# Minibinder design against a bacterial UspA-family protein

The chemical problem at this site is to satisfy an exposed β-strand edge, whose backbone needs hydrogen-bond partners, while covering the nonpolar side chains around it and accommodating a charged rim. The target is a bacterial nucleotide-binding universal stress protein of the UspA family, and the binder is a 71-residue miniprotein. All structures and binding outcomes here come from computer prediction, with nothing measured.

Target sequence: MTDLYSTSQPRFPVPSRQVTASPGIGSASRTVVLALRPDSSDEVLEQAIAAARRENAAVQAVVFGTDTTTAPSTSPLAECTKLGTALAEAGLEYAVHRAGPDPAEQILGLAEEHDAAMIVMSTKRRSPVVKLLLGSSAQQVIFEAECPVLLVK

Starting binder: GEEEVVEGFELLEIRKVEDPNIIEFDLQDPDGKVYPLVLHDSDFNSSEKSDEEIREYVREFVSEILRVRRQ

A model of the two together, with the target as the first chain:
Amino acid sequence: MTDLYSTSQPRFPVPSRQVTASPGIGSASRTVVLALRPDSSDEVLEQAIAAARRENAAVQAVVFGTDTTTAPSTSPLAECTKLGTALAEAGLEYAVHRAGPDPAEQILGLAEEHDAAMIVMSTKRRSPVVKLLLGSSAQQVIFEAECPVLLVK
Amino acid sequence: GEEEVVEGFELLEIRKVEDPNIIEFDLQDPDGKVYPLVLHDSDFNSSEKSDEEIREYVREFVSEILRVRRQ
Repeated sequence: MTDLYSTSQPRFPVPSRQVTASPGIGSASRTVVLALRPDSSDEVLEQAIAAARRENAAVQAVVFGTDTTTAPSTSPLAECTKLGTALAEAGLEYAVHRAGPDPAEQILGLAEEHDAAMIVMSTKRRSPVVKLLLGSSAQQVIFEAECPVLLVK
Repeated sequence: GEEEVVEGFELLEIRKVEDPNIIEFDLQDPDGKVYPLVLHDSDFNSSEKSDEEIREYVREFVSEILRVRRQ
């Protein structure tokens, strides 16, 4: 099982997963979707911010938990709030959502809802002699997205 | 240049942009559908690589993209 964006939570989360949003998000005309894991490098967020600036776009983000930890140090809501603060400090309009049970459908759904210009997500680098790990949710997004997908290693 | 075929998909245009850590490329499936993809890798500086090195790097990544579809 190599889906880096999976969650171990029940399959039926609440209909709205929005945790925090900037005051102007409802007026945004362009959107970049960001799929973020809390343990991703700072480069993933930096590349999402750069993409949003290039597209003159707001960010619709989903924060995916690491369901492999036995002693998590932060809650999913705290991670969403932290991301919202970072996006606000970058001067962007945003909405941040907690993860649901179907990562690819959630990412693709946000992209369709907002007619996204781009989806930004990370891959996981393996050792120099092992190919990078690209989970099944990321592969589904790549082949079902109706916009370019930016993959950050 | 020559096009690269990976598992029935065709690697089309590879584009270098101003950021040397970013490579844009198009991947085409056997039905002709084109997937525009962008790869950022801070460990791969395209301005320091030959066209063949860039193509091989992208080909390796495409092989990983296609790994799961071979069910």

In the starting model, the binder's third strand pairs with target Val149, Leu151 and Lys153, while its helix lies over target Leu132, Leu134, Ile142 and Phe143. Each mutant is made from, and compared with, the best design so far, initially the starting binder. Swaps are always in the binder, and residues numbered above 71 always belong to the target.

Mutant 1. The third strand takes three swaps: tyrosine 35 to glutamate, leucine 37 to valine and leucine 39 to aspartate. The original side chains rest against target Phe143, Ile142 and the Leu151/Lys153 pair, respectively. Following these swaps, the binder is predicted to hold the target far less tightly, and they are dropped. Asp39 forms a salt bridge with Lys153, but Glu35 and Val37 only graze the target, and the backbone bond from binder Pro36 to Val149 disappears. Stripping so much nonpolar cover from the strand probably costs more than the salt bridge returns.

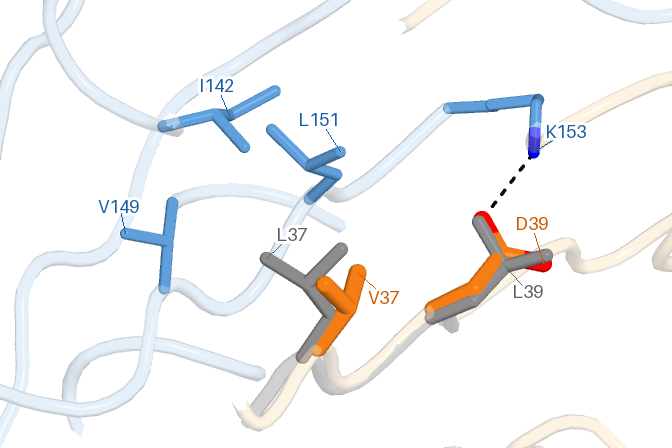
Leucine 39 to aspartate and leucine 37 to valine near target Ile142, Val149, Leu151 and Lys153, with old side chains gray, new ones orange and target residues blue. These views use one predicted model apiece and draw its polar contacts as dashes; a bond that most other predictions lack is treated as absent in the text.

Mutant 2. The swaps, all in loops, are phenylalanine 9 to asparagine, aspartate 19 to tyrosine and aspartate 43 to leucine. Binder Phe9 touches target Phe143, Asp19 brushes target Gln47, and Asp43 forms a salt bridge with Arg125. The combination is expected to weaken binding greatly and is discarded. Asn9 and Tyr19 find no lasting partner, while Leu43 settles against Thr123 and Leu151 through Lys153. The binder shifts, and its Tyr-free strand end loses the backbone bond from His40 and the salt bridge from Asp41, both to Lys153. That disturbance or the missing Phe9 ring could explain the loss.

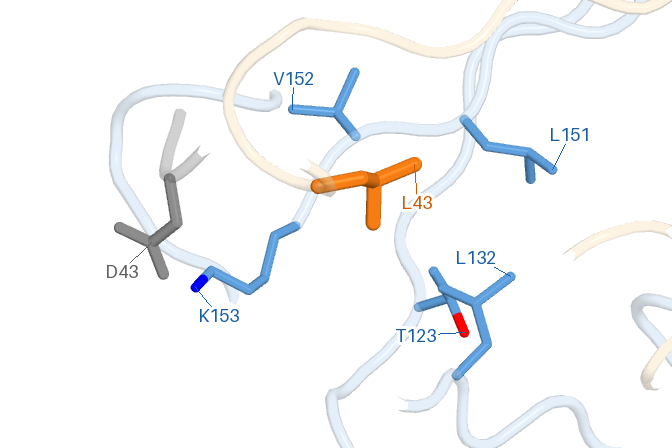
Aspartate 43 to leucine near target Thr123, Leu151, Val152 and Lys153, with the old binder laid onto the new pose.

Mutant 3. In the helix, glutamate 60 goes to leucine and leucine 66 to alanine. Binder Glu60 has no regular partner on the target, whereas Leu66 leans on Phe143. With these swaps, computed binding comes out weaker, so neither is kept. Neither new residue holds a contact, and binder Ile65 loses Leu134. Alanine is probably too short to help cover Phe143, though Leu60 may also contribute.

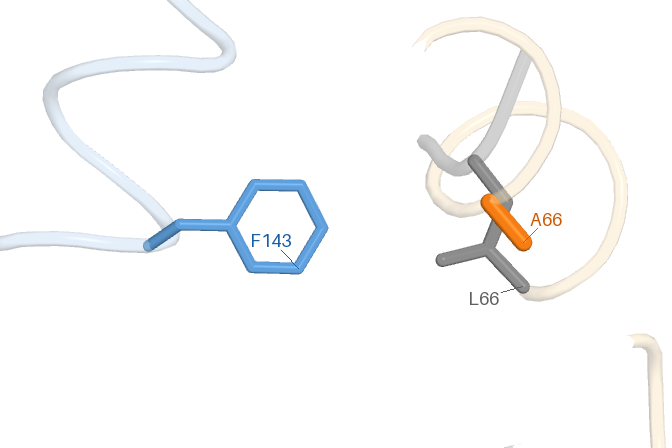
Leucine 66 to alanine beside target Phe143.

Mutant 4. The swaps are leucine 39 to threonine, serine 42 to alanine and aspartate 43 to serine. They replace the strand residue against Leu151 and Lys153, a loop hydrogen bond to target Glu43, and the salt bridge to Arg125. When you put them into the binder, predicted affinity holds, and the starting design stays in place. Thr39 makes only light contact and the other two lose touch, but binder His40 now hydrogen-bonds to target Glu43. The two loop interactions appear dispensable, perhaps because water competes well for exposed polar groups.

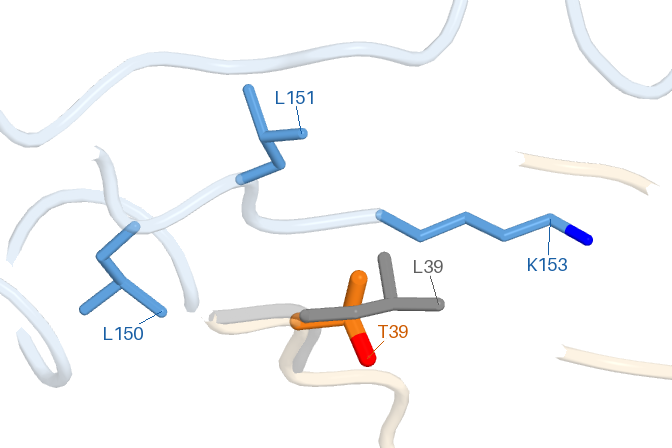
Leucine 39 to threonine near target Leu150, Leu151 and Lys153.

Mutant 5. This mutant combines leucine 37 to phenylalanine, phenylalanine 61 to histidine and leucine 66 to glutamine. Binder Leu37 meets Ile142 from the strand, while in the helix Phe61 covers Thr123, Leu132 and Leu151, and Leu66 meets Phe143. Following these swaps, predicted binding is far weaker, and they are abandoned. The model cannot place the binder reliably, so its contacts are unknown. Two polar substitutions on the helix's nonpolar face are a plausible cause, but the three effects cannot be separated.

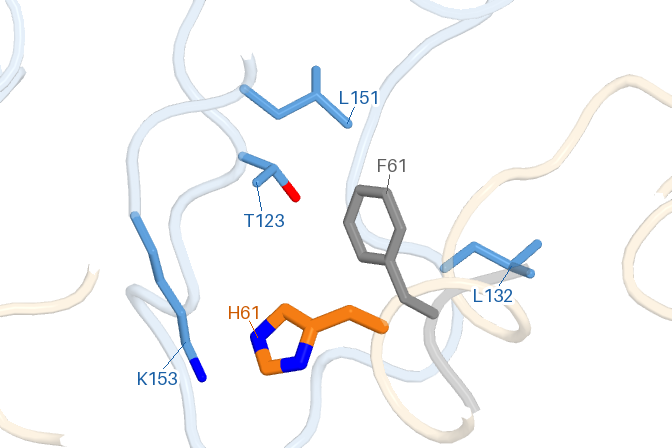
Phenylalanine 61 to histidine, with target Thr123, Leu132, Leu151 and Lys153.

Mutant 6. The swaps are aspartate 43 to tryptophan, phenylalanine 61 to isoleucine and arginine 69 to leucine. Binder Asp43 pairs with Arg125, Phe61 spans Thr123, Leu132 and Leu151, and Arg69, late in the helix, skims Phe143. The set is expected to leave binding about as it is and is not adopted. Trp43 reaches Pro128, Ile61 retains only Leu132, and Leu69 sits against Phe143. Position 61 seems able to do without a ring, although the new contacts may be offsetting a loss.

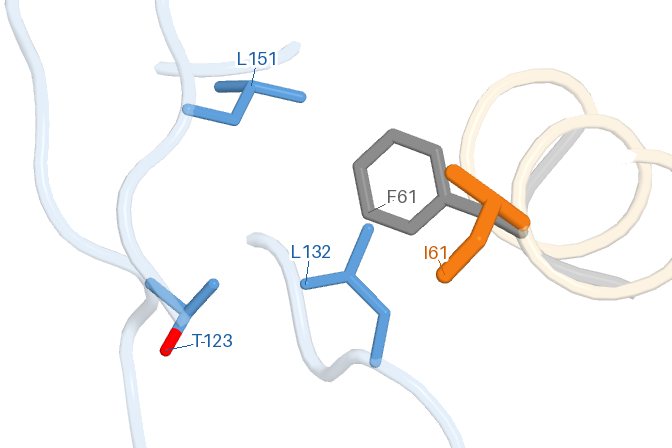
Phenylalanine 61 to isoleucine near target Thr123, Leu132 and Leu151.

Mutant 7. Here leucine 37 goes to aspartate, aspartate 43 to glutamate and glutamate 64 to aspartate. The old side chains contact target Ile142, Arg125 and Leu132, respectively. With these swaps, predicted binding comes out far weaker, and none is retained. No dependable binding geometry emerges. Asp37 is the leading suspect, since it would put a charge against a nonpolar surface, whereas the other swaps only alter the length of an acid.

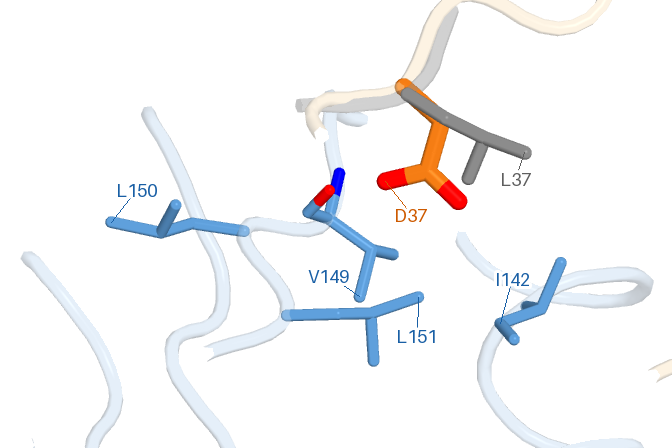
Leucine 37 to aspartate near target Ile142 and Val149 through Leu151, with the mutant laid onto the earlier design's pose.

Mutant 8. Aspartate 43 to glutamate returns, now with isoleucine 65 to leucine. Binder Asp43 pairs with Arg125, and Ile65, in the helix, lies against Leu134, Ile142 and Phe143. When you put these into the binder, modelled affinity is about unchanged, and the starting design remains. Leu65 keeps the same partners, as suits a similar nonpolar side chain. The binder's Glu43 lets go of Arg125 at no evident cost, which points to the other two swaps in mutant 7.

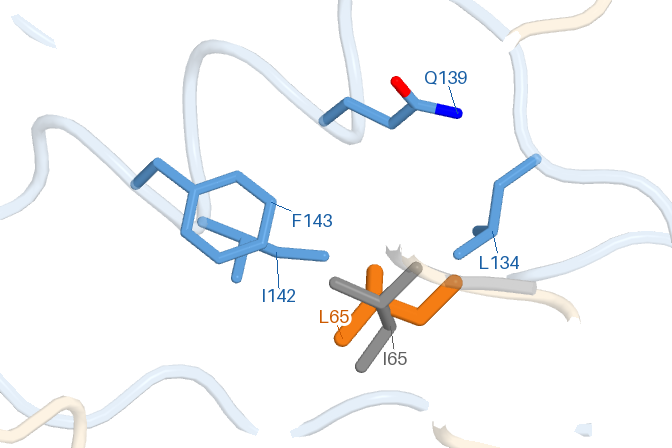
Isoleucine 65 to leucine among target Leu134, Gln139, Ile142 and Phe143.

Mutant 9. The swaps are leucine 27 to phenylalanine in the second strand, plus arginine 67 to serine and valine 68 to threonine in the helix. Binder Leu27 and Arg67 lightly touch Phe143 and Leu133, respectively, and Val68 rests on Gln139. Following these swaps, the binder is predicted to bind about as tightly as before, so they are set aside. Phe27 meets Phe143 more fully, Ser67 loses contact, and Thr68 lies against Gly135. These positions are probably peripheral, or their effects cancel.

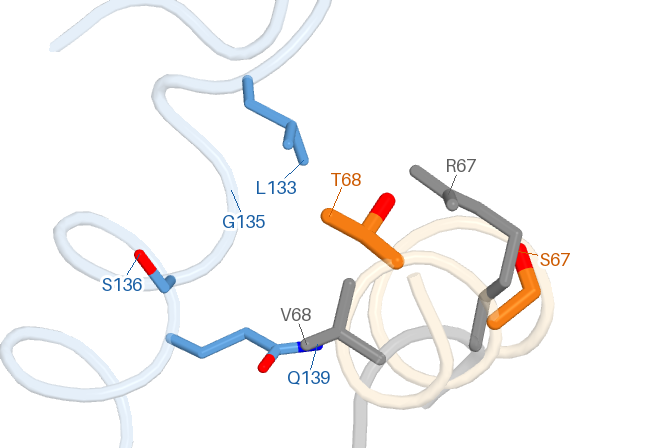
Valine 68 to threonine and arginine 67 to serine near target Leu133, Gly135, Ser136 and Gln139, with the old binder laid onto the new pose.

Mutant 10. Leucine 39 to valine alters the strand's contact with Leu151 and Lys153, and leucine 66 to isoleucine alters the helix's contact with Phe143. The pair is expected to leave binding roughly level and is not carried forward. Val39 makes only glancing contacts, Ile66 just reaches Gln139, and binder His40 gains a hydrogen bond to target Glu43. As in mutant 4, a smaller neutral residue seems acceptable at 39. Ile66 gives up Phe143 without a net penalty, so losing that contact may not fully explain mutant 3.

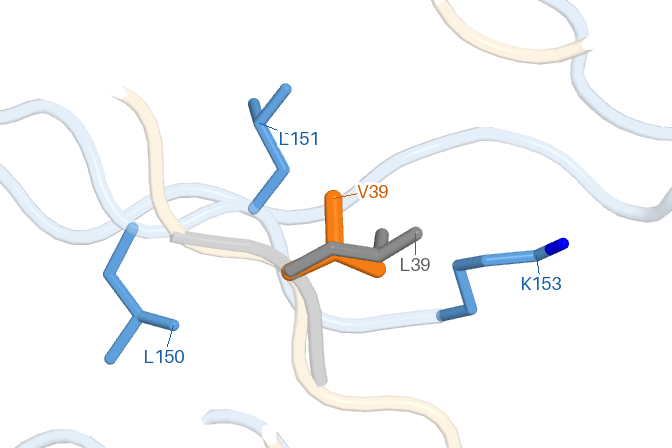
Leucine 39 to valine near target Leu150, Leu151 and Lys153.

Mutant 11. Proline 36 to leucine accompanies leucine 66 to isoleucine. Binder Pro36, in the third strand, lies against Pro148 and bonds to the Val149 backbone, while Leu66 touches Phe143. With these swaps, computed binding comes out about equal to the best design so far, which stays. Leu36 preserves both interactions, and Ile66 again only brushes Gln139. The strand pairing apparently does not need proline's rigid ring.

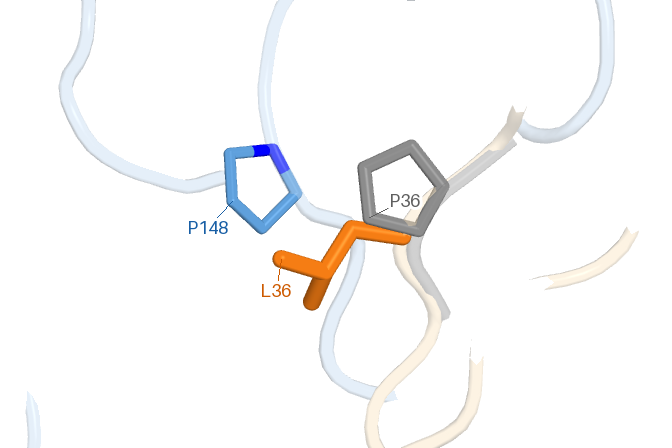
Proline 36 to leucine beside target Pro148.

Mutant 12. This time proline 36 to leucine comes with aspartate 19 to histidine. Binder Pro36 contacts Pro148 and Val149, and Asp19, in a loop, is marginally in touch with target Gln47. When you put these into the binder, predicted affinity falls, and both are dropped. Leu36 again keeps its partners, while His19 has no persistent contact. Because Leu36 is tolerated in mutant 11, suspicion falls on His19, though the contacts do not explain the decline.

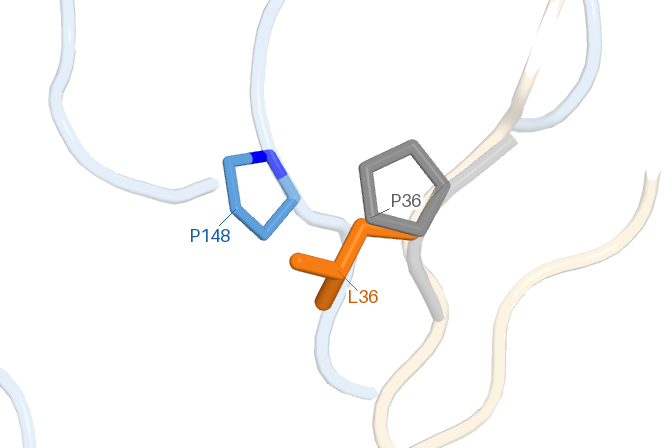
Proline 36 to leucine, with target Pro148.

Mutant 13. One face of the third strand takes proline 36 to arginine, valine 38 to phenylalanine and histidine 40 to tyrosine. Binder Pro36 touches Pro148, Val38 touches Leu150, and His40 lies against Val152 and hydrogen-bonds to target Gln47. Following these swaps, the binder is predicted to bind more tightly, and it becomes the best design so far. The backbone pairing survives, and Arg36 still meets Pro148. Phe38 spreads across Met118, Pro148 and Leu150, while Tyr40 gives up the side-chain hydrogen bond but covers target Glu43, Gln47 and Val152. Broader coverage by the rings is the likely benefit, though no swap is tested alone.

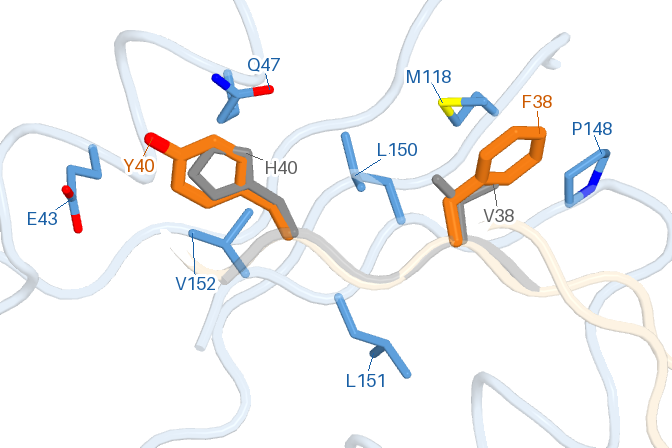
Histidine 40 to tyrosine and valine 38 to phenylalanine against target Glu43, Gln47, Met118, Pro148, Leu150 and Val152.

Mutant 14. Building on mutant 13, tyrosine 35 goes to isoleucine and aspartate 41 to tryptophan. Binder Tyr35 rests against Phe143, and Asp41, just beyond the strand, forms a salt bridge with Lys153. The pair is expected to weaken binding and is not kept. Ile35 contacts both Ile142 and Phe143, while Trp41 lies along Lys153 but cannot balance its charge. The lost salt bridge is a reasonable explanation, although Ile35 cannot be excluded.

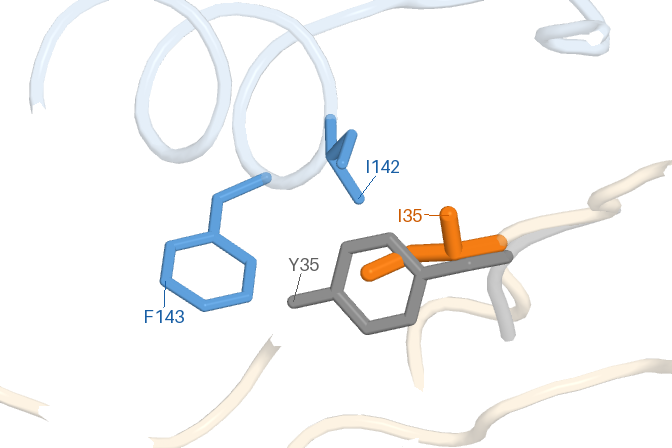
Tyrosine 35 to isoleucine near target Ile142 and Phe143.

Mutant 15. Again from mutant 13, the swaps are tyrosine 35 to histidine and leucine 37 to tyrosine. Binder Tyr35 touches Phe143, and Leu37 sits against Ile142 and Val149. With these swaps, predicted binding comes out stronger, making this the best design so far. His35 stays on Phe143, while Tyr37 extends to Leu151 and hydrogen-bonds to the Ile142 backbone. Binder Lys33 also gains a bond to the Ala145 backbone and a salt bridge with Glu146. Tyrosine plausibly suits this spot because it covers nonpolar surface and offers a hydroxyl that Phe37 in mutant 5 lacks, but His35 may share the credit.

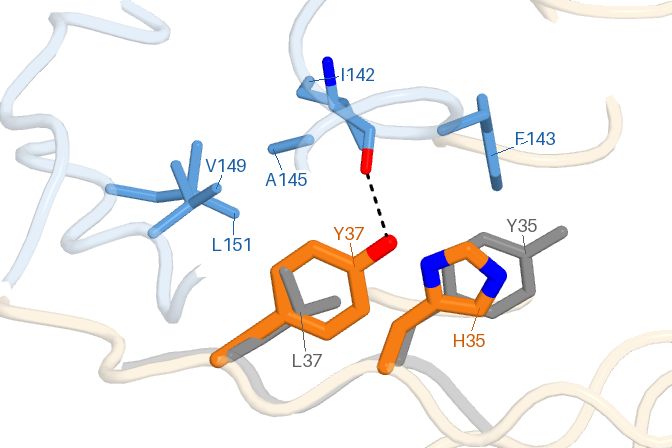
Leucine 37 to tyrosine and tyrosine 35 to histidine near target Ile142, Phe143, Ala145, Val149 and Leu151.

Mutant 16. Starting from mutant 15, histidine 35 goes to asparagine and phenylalanine 38 to tyrosine. Binder His35 contacts Phe143, and Phe38 covers Met118, Pro148 and Leu150. When you put these into the binder, predicted affinity holds, and they are not adopted. Tyr38 keeps the same partners, Asn35 only grazes Ala145, and binder Lys33 loses its bond to that residue. Either ring seems to serve at 38, and a ring at 35 appears optional.

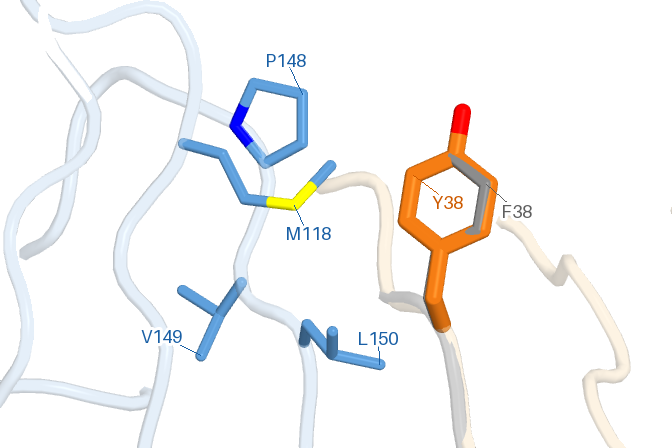
Phenylalanine 38 to tyrosine near target Met118, Pro148, Val149 and Leu150.

The best design overall is mutant 15, which carries His35, Arg36, Tyr37, Phe38 and Tyr40. Its modelled interface is confident, and it is predicted to bind far more tightly than the starting binder.

Final binder: GEEEVVEGFELLEIRKVEDPNIIEFDLQDPDGKVHRYFLYDSDFNSSEKSDEEIREYVREFVSEILRVRRQ

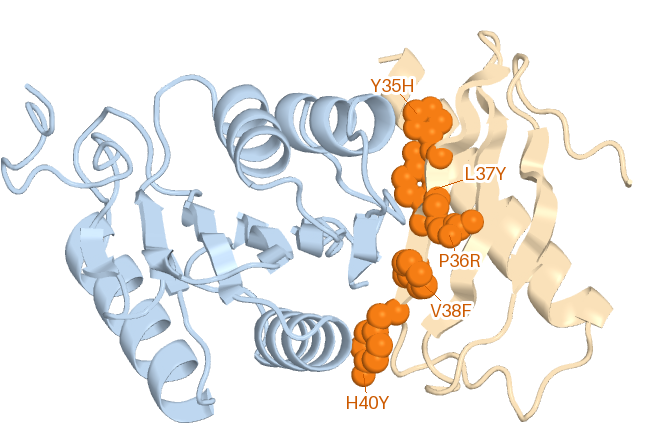
The final complex, with the target pale blue, the binder pale orange and the side chains that differ from the start as orange spheres.

The predictions favor a binder whose strand pairs with target Val149, Leu151 and Lys153 through the backbones of positions 36, 38 and 40, with aromatic side chains on both faces. The favored combination has phenylalanine or tyrosine at 38 over Met118, Pro148 and Leu150, tyrosine at 40 over Val152 and target Glu43 and Gln47, and tyrosine at 37 reaching the Ile142 backbone. Around this core, they favor keeping Asp41 opposite Lys153, Phe9 beside Phe143, and nonpolar residues at helix positions 61, 65 and 66. Position 36 accepts varied side chains, 39 accepts smaller neutral ones, and the polar contacts at 42 and 43 look expendable.

The changes to avoid, each seen only in combination, are acids at strand positions 35, 37 and 39, a shortened side chain at 37, polar residues at 61 and 66, alanine at 66, replacement of Asp19, and loop swaps that pull the strand's end away from Lys153.